# Fitting a minibinder to an oxidoreductase surface

The surface our binder covers is mostly helical, with neighbouring loops and a little strand at its edges. It belongs to an NAD(P)/FAD-dependent oxidoreductase from Gammaproteobacteria.

Target: MSRKRLVEVVETDTGLVRSPLIVNAAGPWAAALSESCQAPLPISASRQCVAIIQLQNDENGKRLPGYSDRQRGFYLRPSAVNQYMIGSLAQHDRELADPDRLDRQMSESAIRQFVTRAETRFGRFGSVSPVGSRVSFFDDTPDGNPIIGADPRVEGLFVAAGLSGHGFKFAPVFGPAILQAITSKTCMKGMEAFAVERFLRHRL

Starting minibinder: SLSEGEEIAEELLKLFDEYYEEPTLFIRMSFYKVLQMFLEANNIPEEDQERALEMAQERLGLTDEEVEEVDLFF

The predicted pose of the binder on its target:
């Protein structure tokens, strides 16, 4: 059988790094790193936005609940007294992006758009004060699932990327899972669904 | 014997037990959410998923309210 390609050196901004093991966990930049290893991955960067708003005092003392609505395309989370985060769950809001060109501000019109979605569920909020925004980059894959495991094309190369905004939530799990794969050379049951190989079998 | 969903849960829970001695709530919820993702990605039937998640909830020490929070926010 043909042997895997071996990568021992990674070029960085500050020089070369030599290692028998490389874990590509570069998030939105993972595709570029994989390209440099001649082991391309179908990971793209997208821009995701969260509006942070302040509402007028609620005389009843009630807060809006945490809420997620895929059909209306938004989620809402309390963050402080009368302050809420509104984010998108709509596929059409996934804007392909260059992670090296950061636009970290939402426009007022984009913030209003997110507020309007929440108002379709909760009714008009009345006085709304934008207090900030967060803009992040996600590493997306074609099927929405991460790529986790050994890359069969390159000996010593492991991938933990394509997490599509779930990276920090899943780090407690996938860190140990990658370590187990490196040390035991076995694939944990259920991890096959996230294998690099699922994107490499490009045949009819 | 264990179903396919329960086998996946057991593997994940073995990893949890190996790496975490005093896990925070965040870590326990993270494992529960990742199990949901594994079950979905492996096309596990819904009834089997429910059994696997019930087993994981008990092993991870999650309340029903905490599980509901995973479904809503994680």
């Amino acid at each position: 059988m043909s042997r895997k390609r071996l990568v021992e050196v990674v070029e960085t901004d500050t020089g070369l790094v030599r290692s028998p093991l490389i874990v590509n966990a570069a998030g939105p930049w993972a595709a570029a790193l994989s390209e440099s290893c001649q082991a391309p991955l179908p990971i793209s960067a997208s821009r995701q936005c969260v509006a942070i708003i302040q509402l007028q005092n609620d005389e009843n003392g009630k807060r809006l609940p945490g809420y997620s609505d895929r059909q209306r395309g938004f989620y809402l989370r309390p963050s402080a007294v009368n302050q809420y985060m509104i984010g998108s769950l709509a596929q059409h809001d996934r804007e392909l992006a260059d992670p090296d060109r950061l636009d970290r501000q939402m426009s007022e019109s984009a913030i209003r758009q997110f507020v309007t979605r929440a108002e379709t569920r909760f009714g008009r909020f009345g006085s709304v004060s934008p207090v900030g925004s967060r803009v992040s980059f996600f590493d997306d894959t074609p099927d929405g699932n991460p790529i986790i495991g050994a890359d069969p094309r390159v000996e010593g190369l492991f991938v933990a990327a394509g997490l599509s905004g779930h990276g920090f939530k899943f780090a407690p799990v996938f860190g140990p899972a990658i370590l187990q794969a490196i040390t035991s050379k076995t694939c944990m049951k259920g991890m096959e669904a996230f294998a690099v190989e699922r994107f490499l079998r490009h045949r009819l | 014997s264990l179903s396919e969903g329960e086998e996946i849960a057991e593997e994940l829970l073995k990893l949890f037990d190996e790496y975490y001695e005093e896990p925070t709530l965040f870590i326990r919820m993270s494992f529960y959410k990742v199990l949901q993702m594994f079950l979905e990605a492996n096309n596990i039937p819904e009834e089997d998923q429910e059994r696997a998640l019930e087993m994981a909830q008990e092993r991870l020490g999650l309340t029903d309210e905490e599980v509901e929070e995973v479904d809503l926010f994680f």

Every structure and change in binding here is computed, not measured. Each mutant makes one swap in the binder and is compared with the running best, initially the starting design.

## 1. L15D

Problem: Leu15, in the binder's first helix, packs against target Pro176, Ala177, Gln180 and Met188. Is predicted binding lower or higher after L15D?

Solution: Far lower, and no reliable pose emerges. Aspartate probably pays heavily for burying its charge in this largely nonpolar patch.

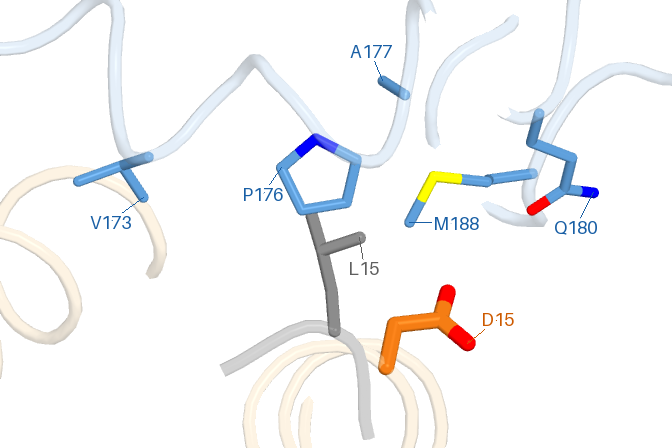
L15D beside target Pro176, Ala177, Gln180 and Met188, with the old side chain gray, the new one orange and target residues blue. Each close-up shows one of several predicted models, with close polar atoms joined by dashes; the text counts only contacts that most of the models share.

## 2. L15F

Problem: If that same Leu15 takes the swap L15F, which way would binding move?

Solution: Probably nowhere; the prediction stays about flat. Phenylalanine keeps leucine's partners, suggesting the patch accepts a larger hydrophobe. Binder Leu12 gains packing on target Met188, while binder Tyr19 loses target Leu179. Leucine stays.

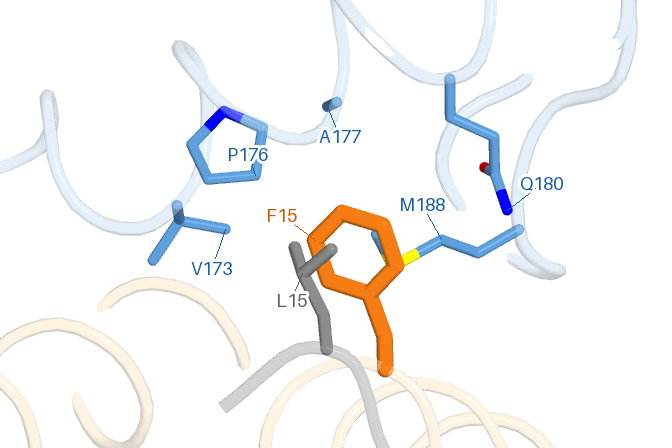
L15F beside target Pro176, Ala177, Gln180 and Met188.

## 3. L12Q

Problem: Leu12, also in the first helix, only grazes target Val173 and Met188. Is the L12Q mutant predicted to bind worse than the running best?

Solution: Yes, far worse, with no convincing docked arrangement. Such light contacts don't explain the drop. Leucine may support the binder's own core or shield the interface from water, jobs that suit polar glutamine poorly.

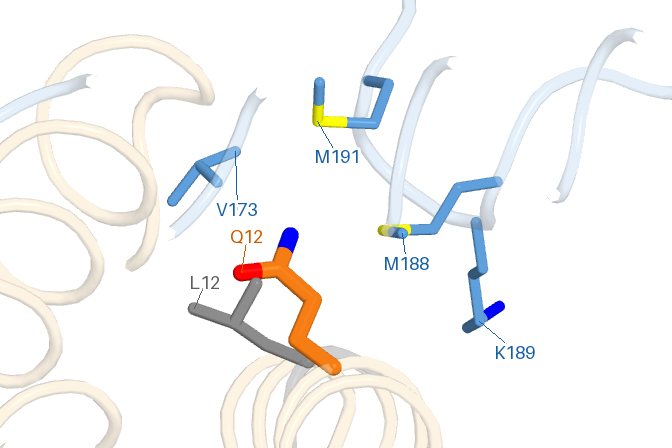
L12Q near target Val173 and Met188.

## 4. L15K

Problem: Leu15 still sits against target Pro176, Ala177, Gln180 and Met188. What happens to binding with L15K?

Solution: It likely drops sharply, and the binder's placement becomes uncertain. Both charges fare badly where phenylalanine is tolerated, so this site appears to need a nonpolar side chain.

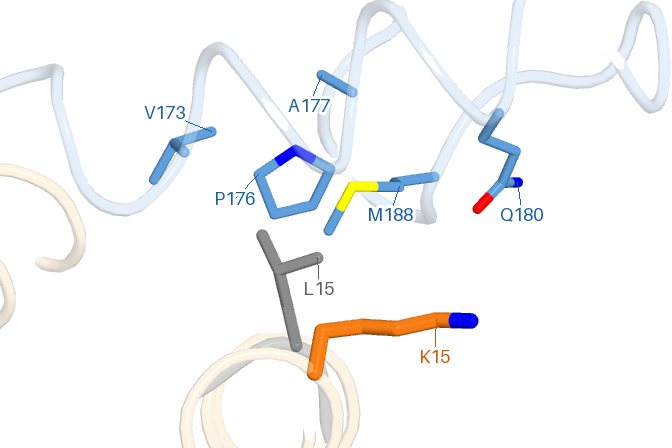
L15K beside target Pro176, Ala177, Gln180 and Met188.

## 5. L12E

Problem: Does L12E, replacing the leucine that brushes target Val173 and Met188, bring stronger predicted binding?

Solution: No, modelled binding weakens greatly, leaving no dependable pose. Neutral glutamine does likewise, so losing the hydrophobic side chain may be enough, whatever the charge.

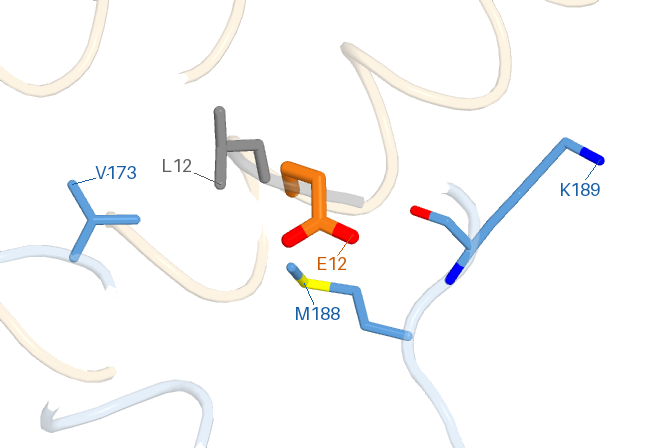
L12E, laid onto the earlier design's pose, near target Val173 and Met188.

## 6. F31M

Problem: Phe31, in the binder's second helix, rests on target Val173. Is predicted binding lower or higher after F31M?

Solution: Neither; it is essentially the same. Methionine just skims target Pro172 and Val173. Binder Leu15 loses some packing while binder Ser30 gains some on target Lys169, so small shifts may cancel. Phenylalanine stays.

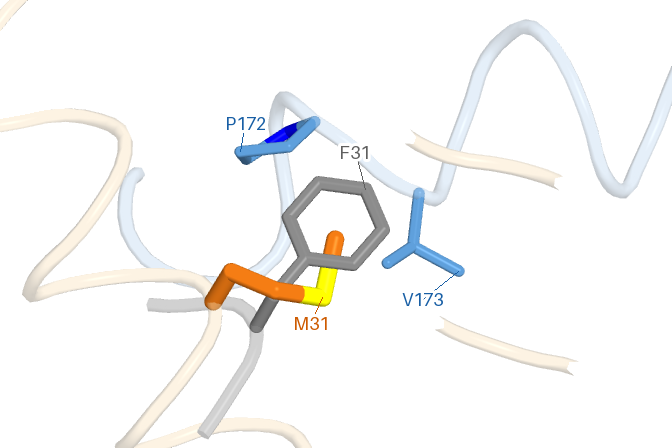
F31M beside target Pro172 and Val173.

## 7. L72R

Problem: Leu72, in the binder's fourth helix, hydrogen-bonds through its backbone to target Ser68. If the running best acquires L72R, which way would binding move?

Solution: The prediction hardly moves. Arginine finds no lasting partner on the target, suggesting the lost bond contributes little. The swap is not kept.

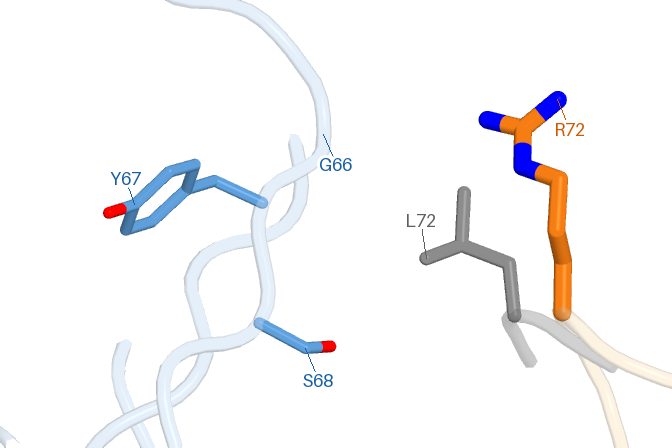
L72R near target Gly66, Tyr67 and Ser68.

## 8. E11A

Problem: Glu11, in the first helix, lies against target Met188 and Lys189. Is the E11A mutant predicted to bind worse?

Solution: No, it is predicted to bind better, and becomes the running best. Alanine touches only Met188. Glutamate had no salt bridge with Lys189, so removing it may spare the cost of stripping water from an unpaired charge. Alanine also favors helices.

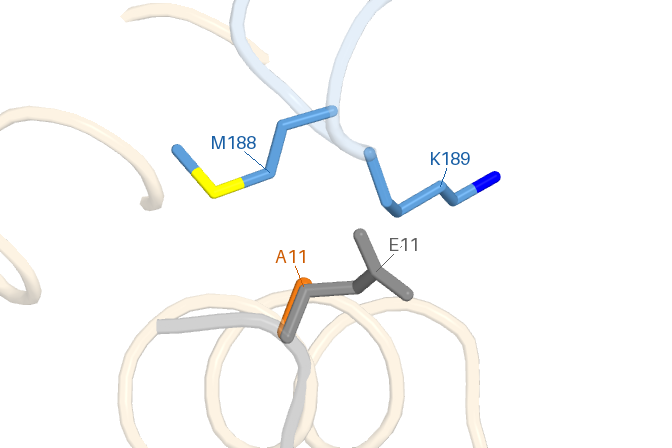
E11A beside target Met188 and Lys189.

## 9. N42D

Problem: Asn42, in the second helix, packs on target Gly190 and hydrogen-bonds to its backbone. What happens to binding with N42D?

Solution: It likely goes down. Aspartate lacks asparagine's hydrogen-bond donor and places a negative charge near target Glu192, a plausible double penalty. Binder Ala11 and Phe38 also lose some packing.

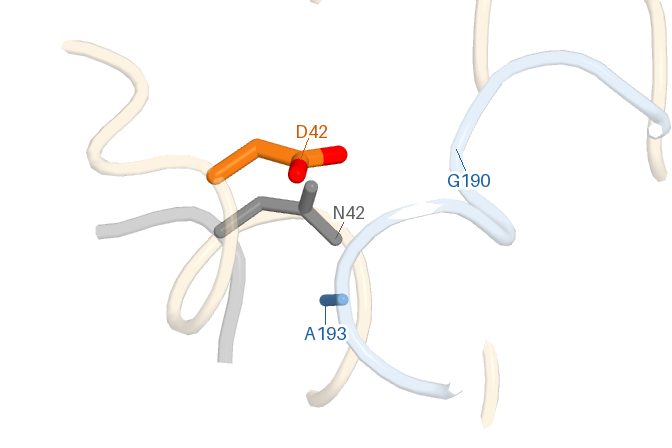
N42D near target Gly190 and Ala193.

## 10. F38M

Problem: Phe38, in the second helix, nestles among target Phe174, Met188, Gly190, Met191 and Phe194. Does F38M bring stronger predicted binding?

Solution: Yes, modelled binding strengthens, and the running best now carries E11A and F38M. Methionine keeps Gly190, Met191 and Phe194 but gives up the others, so added contact is not the explanation. A flexible chain may fit this hydrophobic pocket with less strain than a rigid ring.

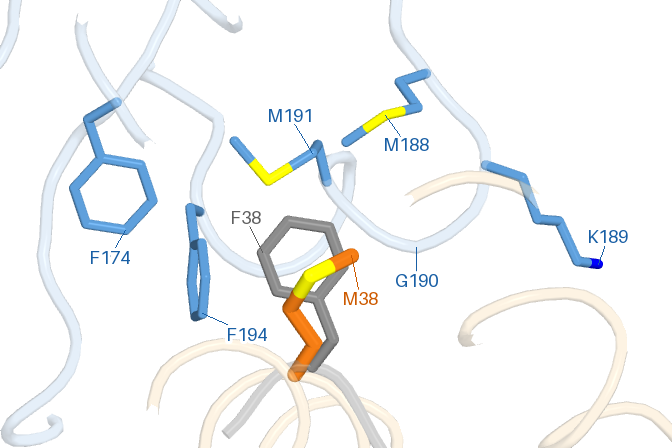
F38M among target Phe174, Met188, Gly190, Met191 and Phe194.

## 11. L15F

Problem: With binder Ala11 and Met38 in place, Leu15 still touches target Pro176, Ala177, Gln180 and Met188. Is predicted binding now lower or higher after L15F?

Solution: Neither, to any clear degree. The ring keeps the same partners. Binder Leu12 and Met38 gain packing on target Met188, while binder Ala11, Tyr19 and Tyr20 lose contacts. The extra bulk seems only to redistribute packing, and leucine stays.

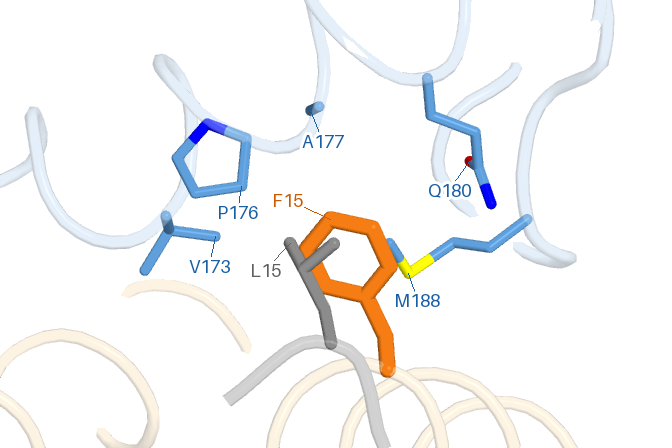
L15F against target Pro176, Ala177, Gln180 and Met188.

## 12. L12E

Problem: Leu12 remains in faint contact with target Val173 and Met188. If the current running best acquires L12E, which way would binding move?

Solution: Steeply downward, most likely, again without a trustworthy pose. The swaps carried forward do not seem to relieve the need for a hydrophobe here.

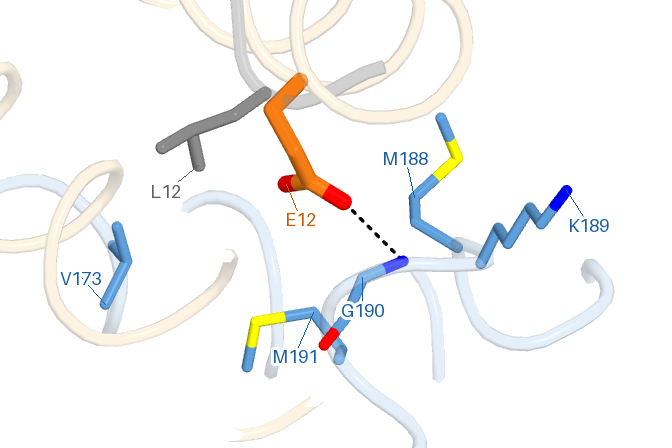
L12E near target Val173, Met188 and Met191.

## 13. Y20T

Problem: Tyr20, in a binder loop, packs on target Pro172 and Pro176 and hydrogen-bonds to Pro172's backbone. Is the Y20T mutant predicted to bind worse?

Solution: No, it comes out about equivalent. Threonine makes no consistent target contact, while binder Phe74 picks up target Phe170. Tyrosine's contacts may matter less than they appear to, but it stays.

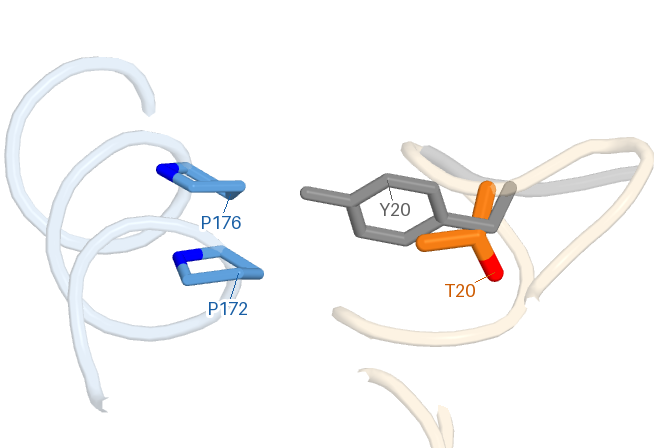
Y20T near target Pro172 and Pro176.

## 14. E7R

Problem: Glu7, in the first helix, packs on target Lys189 and forms a salt bridge with it. What happens to binding with E7R?

Solution: It likely stays put. Arginine loses the bridge and scarcely reaches Lys189. Water probably screens these charges, making the pairing worth little. Glutamate stays.

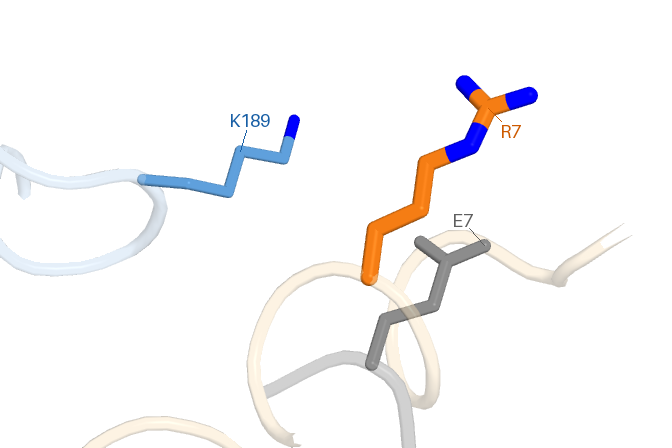
E7R beside target Lys189.

## 15. L72I

Problem: In the running best, Leu72's backbone hydrogen-bonds to target Arg77. Does L72I bring stronger predicted binding?

Solution: No; it roughly matches the running best. Isoleucine keeps the bond and adds packing on target Gly66. With arginine also tolerated, side-chain identity seems unimportant here. The swap is not kept.

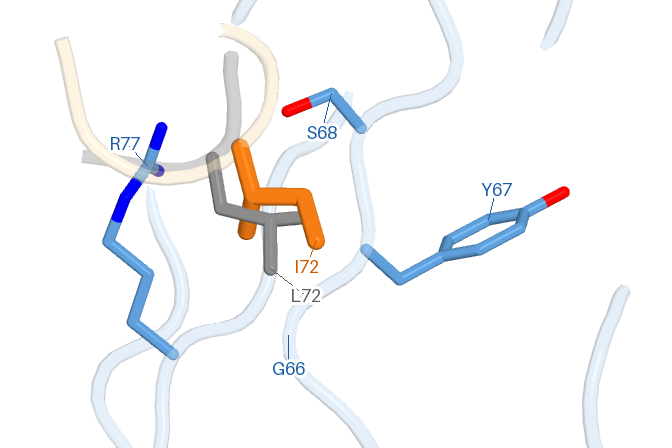
L72I near target Gly66, Ser68 and Arg77.

## 16. F74V

Problem: Phe74, the binder's last residue, leans on target Lys169. Is predicted binding lower or higher after F74V?

Solution: Neither; it is much the same. Valine packs on target His166 and hydrogen-bonds through its backbone to Lys169. A chain end can probably resettle cheaply. Phenylalanine stays.

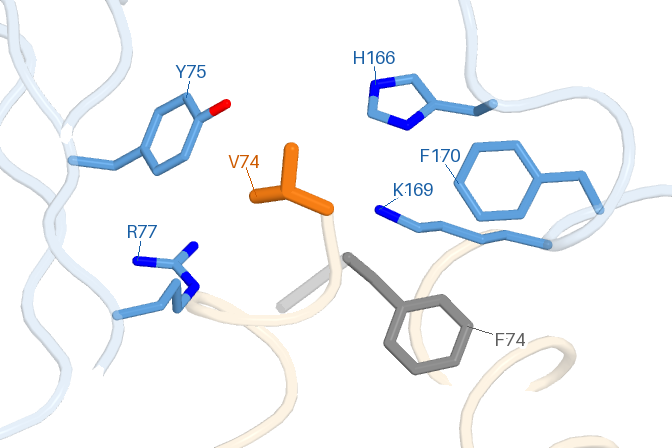
F74V near target His166, Lys169 and Phe170.

## 17. F73M

Problem: Phe73, in the fourth helix, packs on target Arg77 and makes a backbone hydrogen bond to target Lys169. If the running best acquires F73M, which way would binding move?

Solution: Probably nowhere. Methionine keeps the bond but loses the Arg77 packing, and binder Phe26 slips off target Phe168. Neither loss appears to cost much, and the swap is not kept.

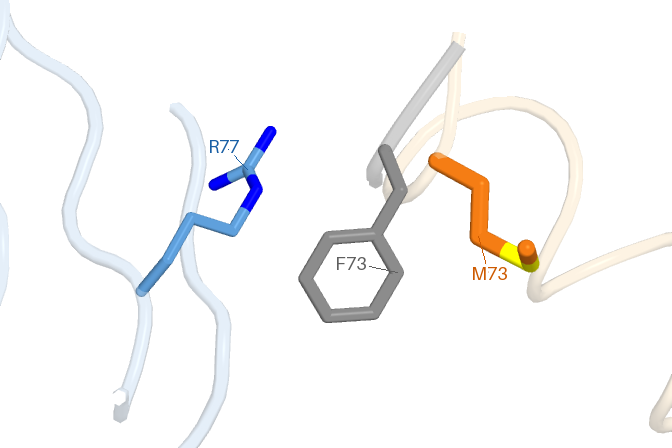
F73M beside target Arg77.

## What this target wants

The overall best design carries E11A and F38M. It has a confidently modelled interface and is predicted to bind far better than the start.

Final minibinder: SLSEGEEIAEALLKLFDEYYEEPTLFIRMSFYKVLQMMLEANNIPEEDQERALEMAQERLGLTDEEVEEVDLFF

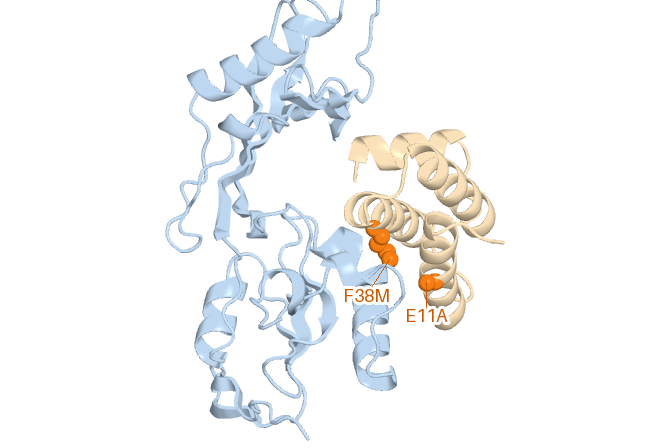
The final complex, with the target pale blue, the binder pale orange and the side chains changed by E11A and F38M as orange spheres.

The predictions favor a hydrophobic face formed by the binder's first two helices. Position 15 wants leucine or phenylalanine against target Pro176, Ala177 and Met188, and position 12 wants to keep its leucine despite scant contact. Alanine is preferred to glutamate at 11, methionine to phenylalanine at 38, and asparagine to aspartate at 42, where it bonds to target Gly190. Binder Phe26, Val34 and Met37 also cover nonpolar target surface, though their importance is untested.

Binder positions 7, 20, 31 and 72 to 74 tolerate the swaps tried, with no predicted gain. The predictions argue against a charge of either sign at 15, a polar side chain at 12, and a negative charge at 42, next to target Glu192.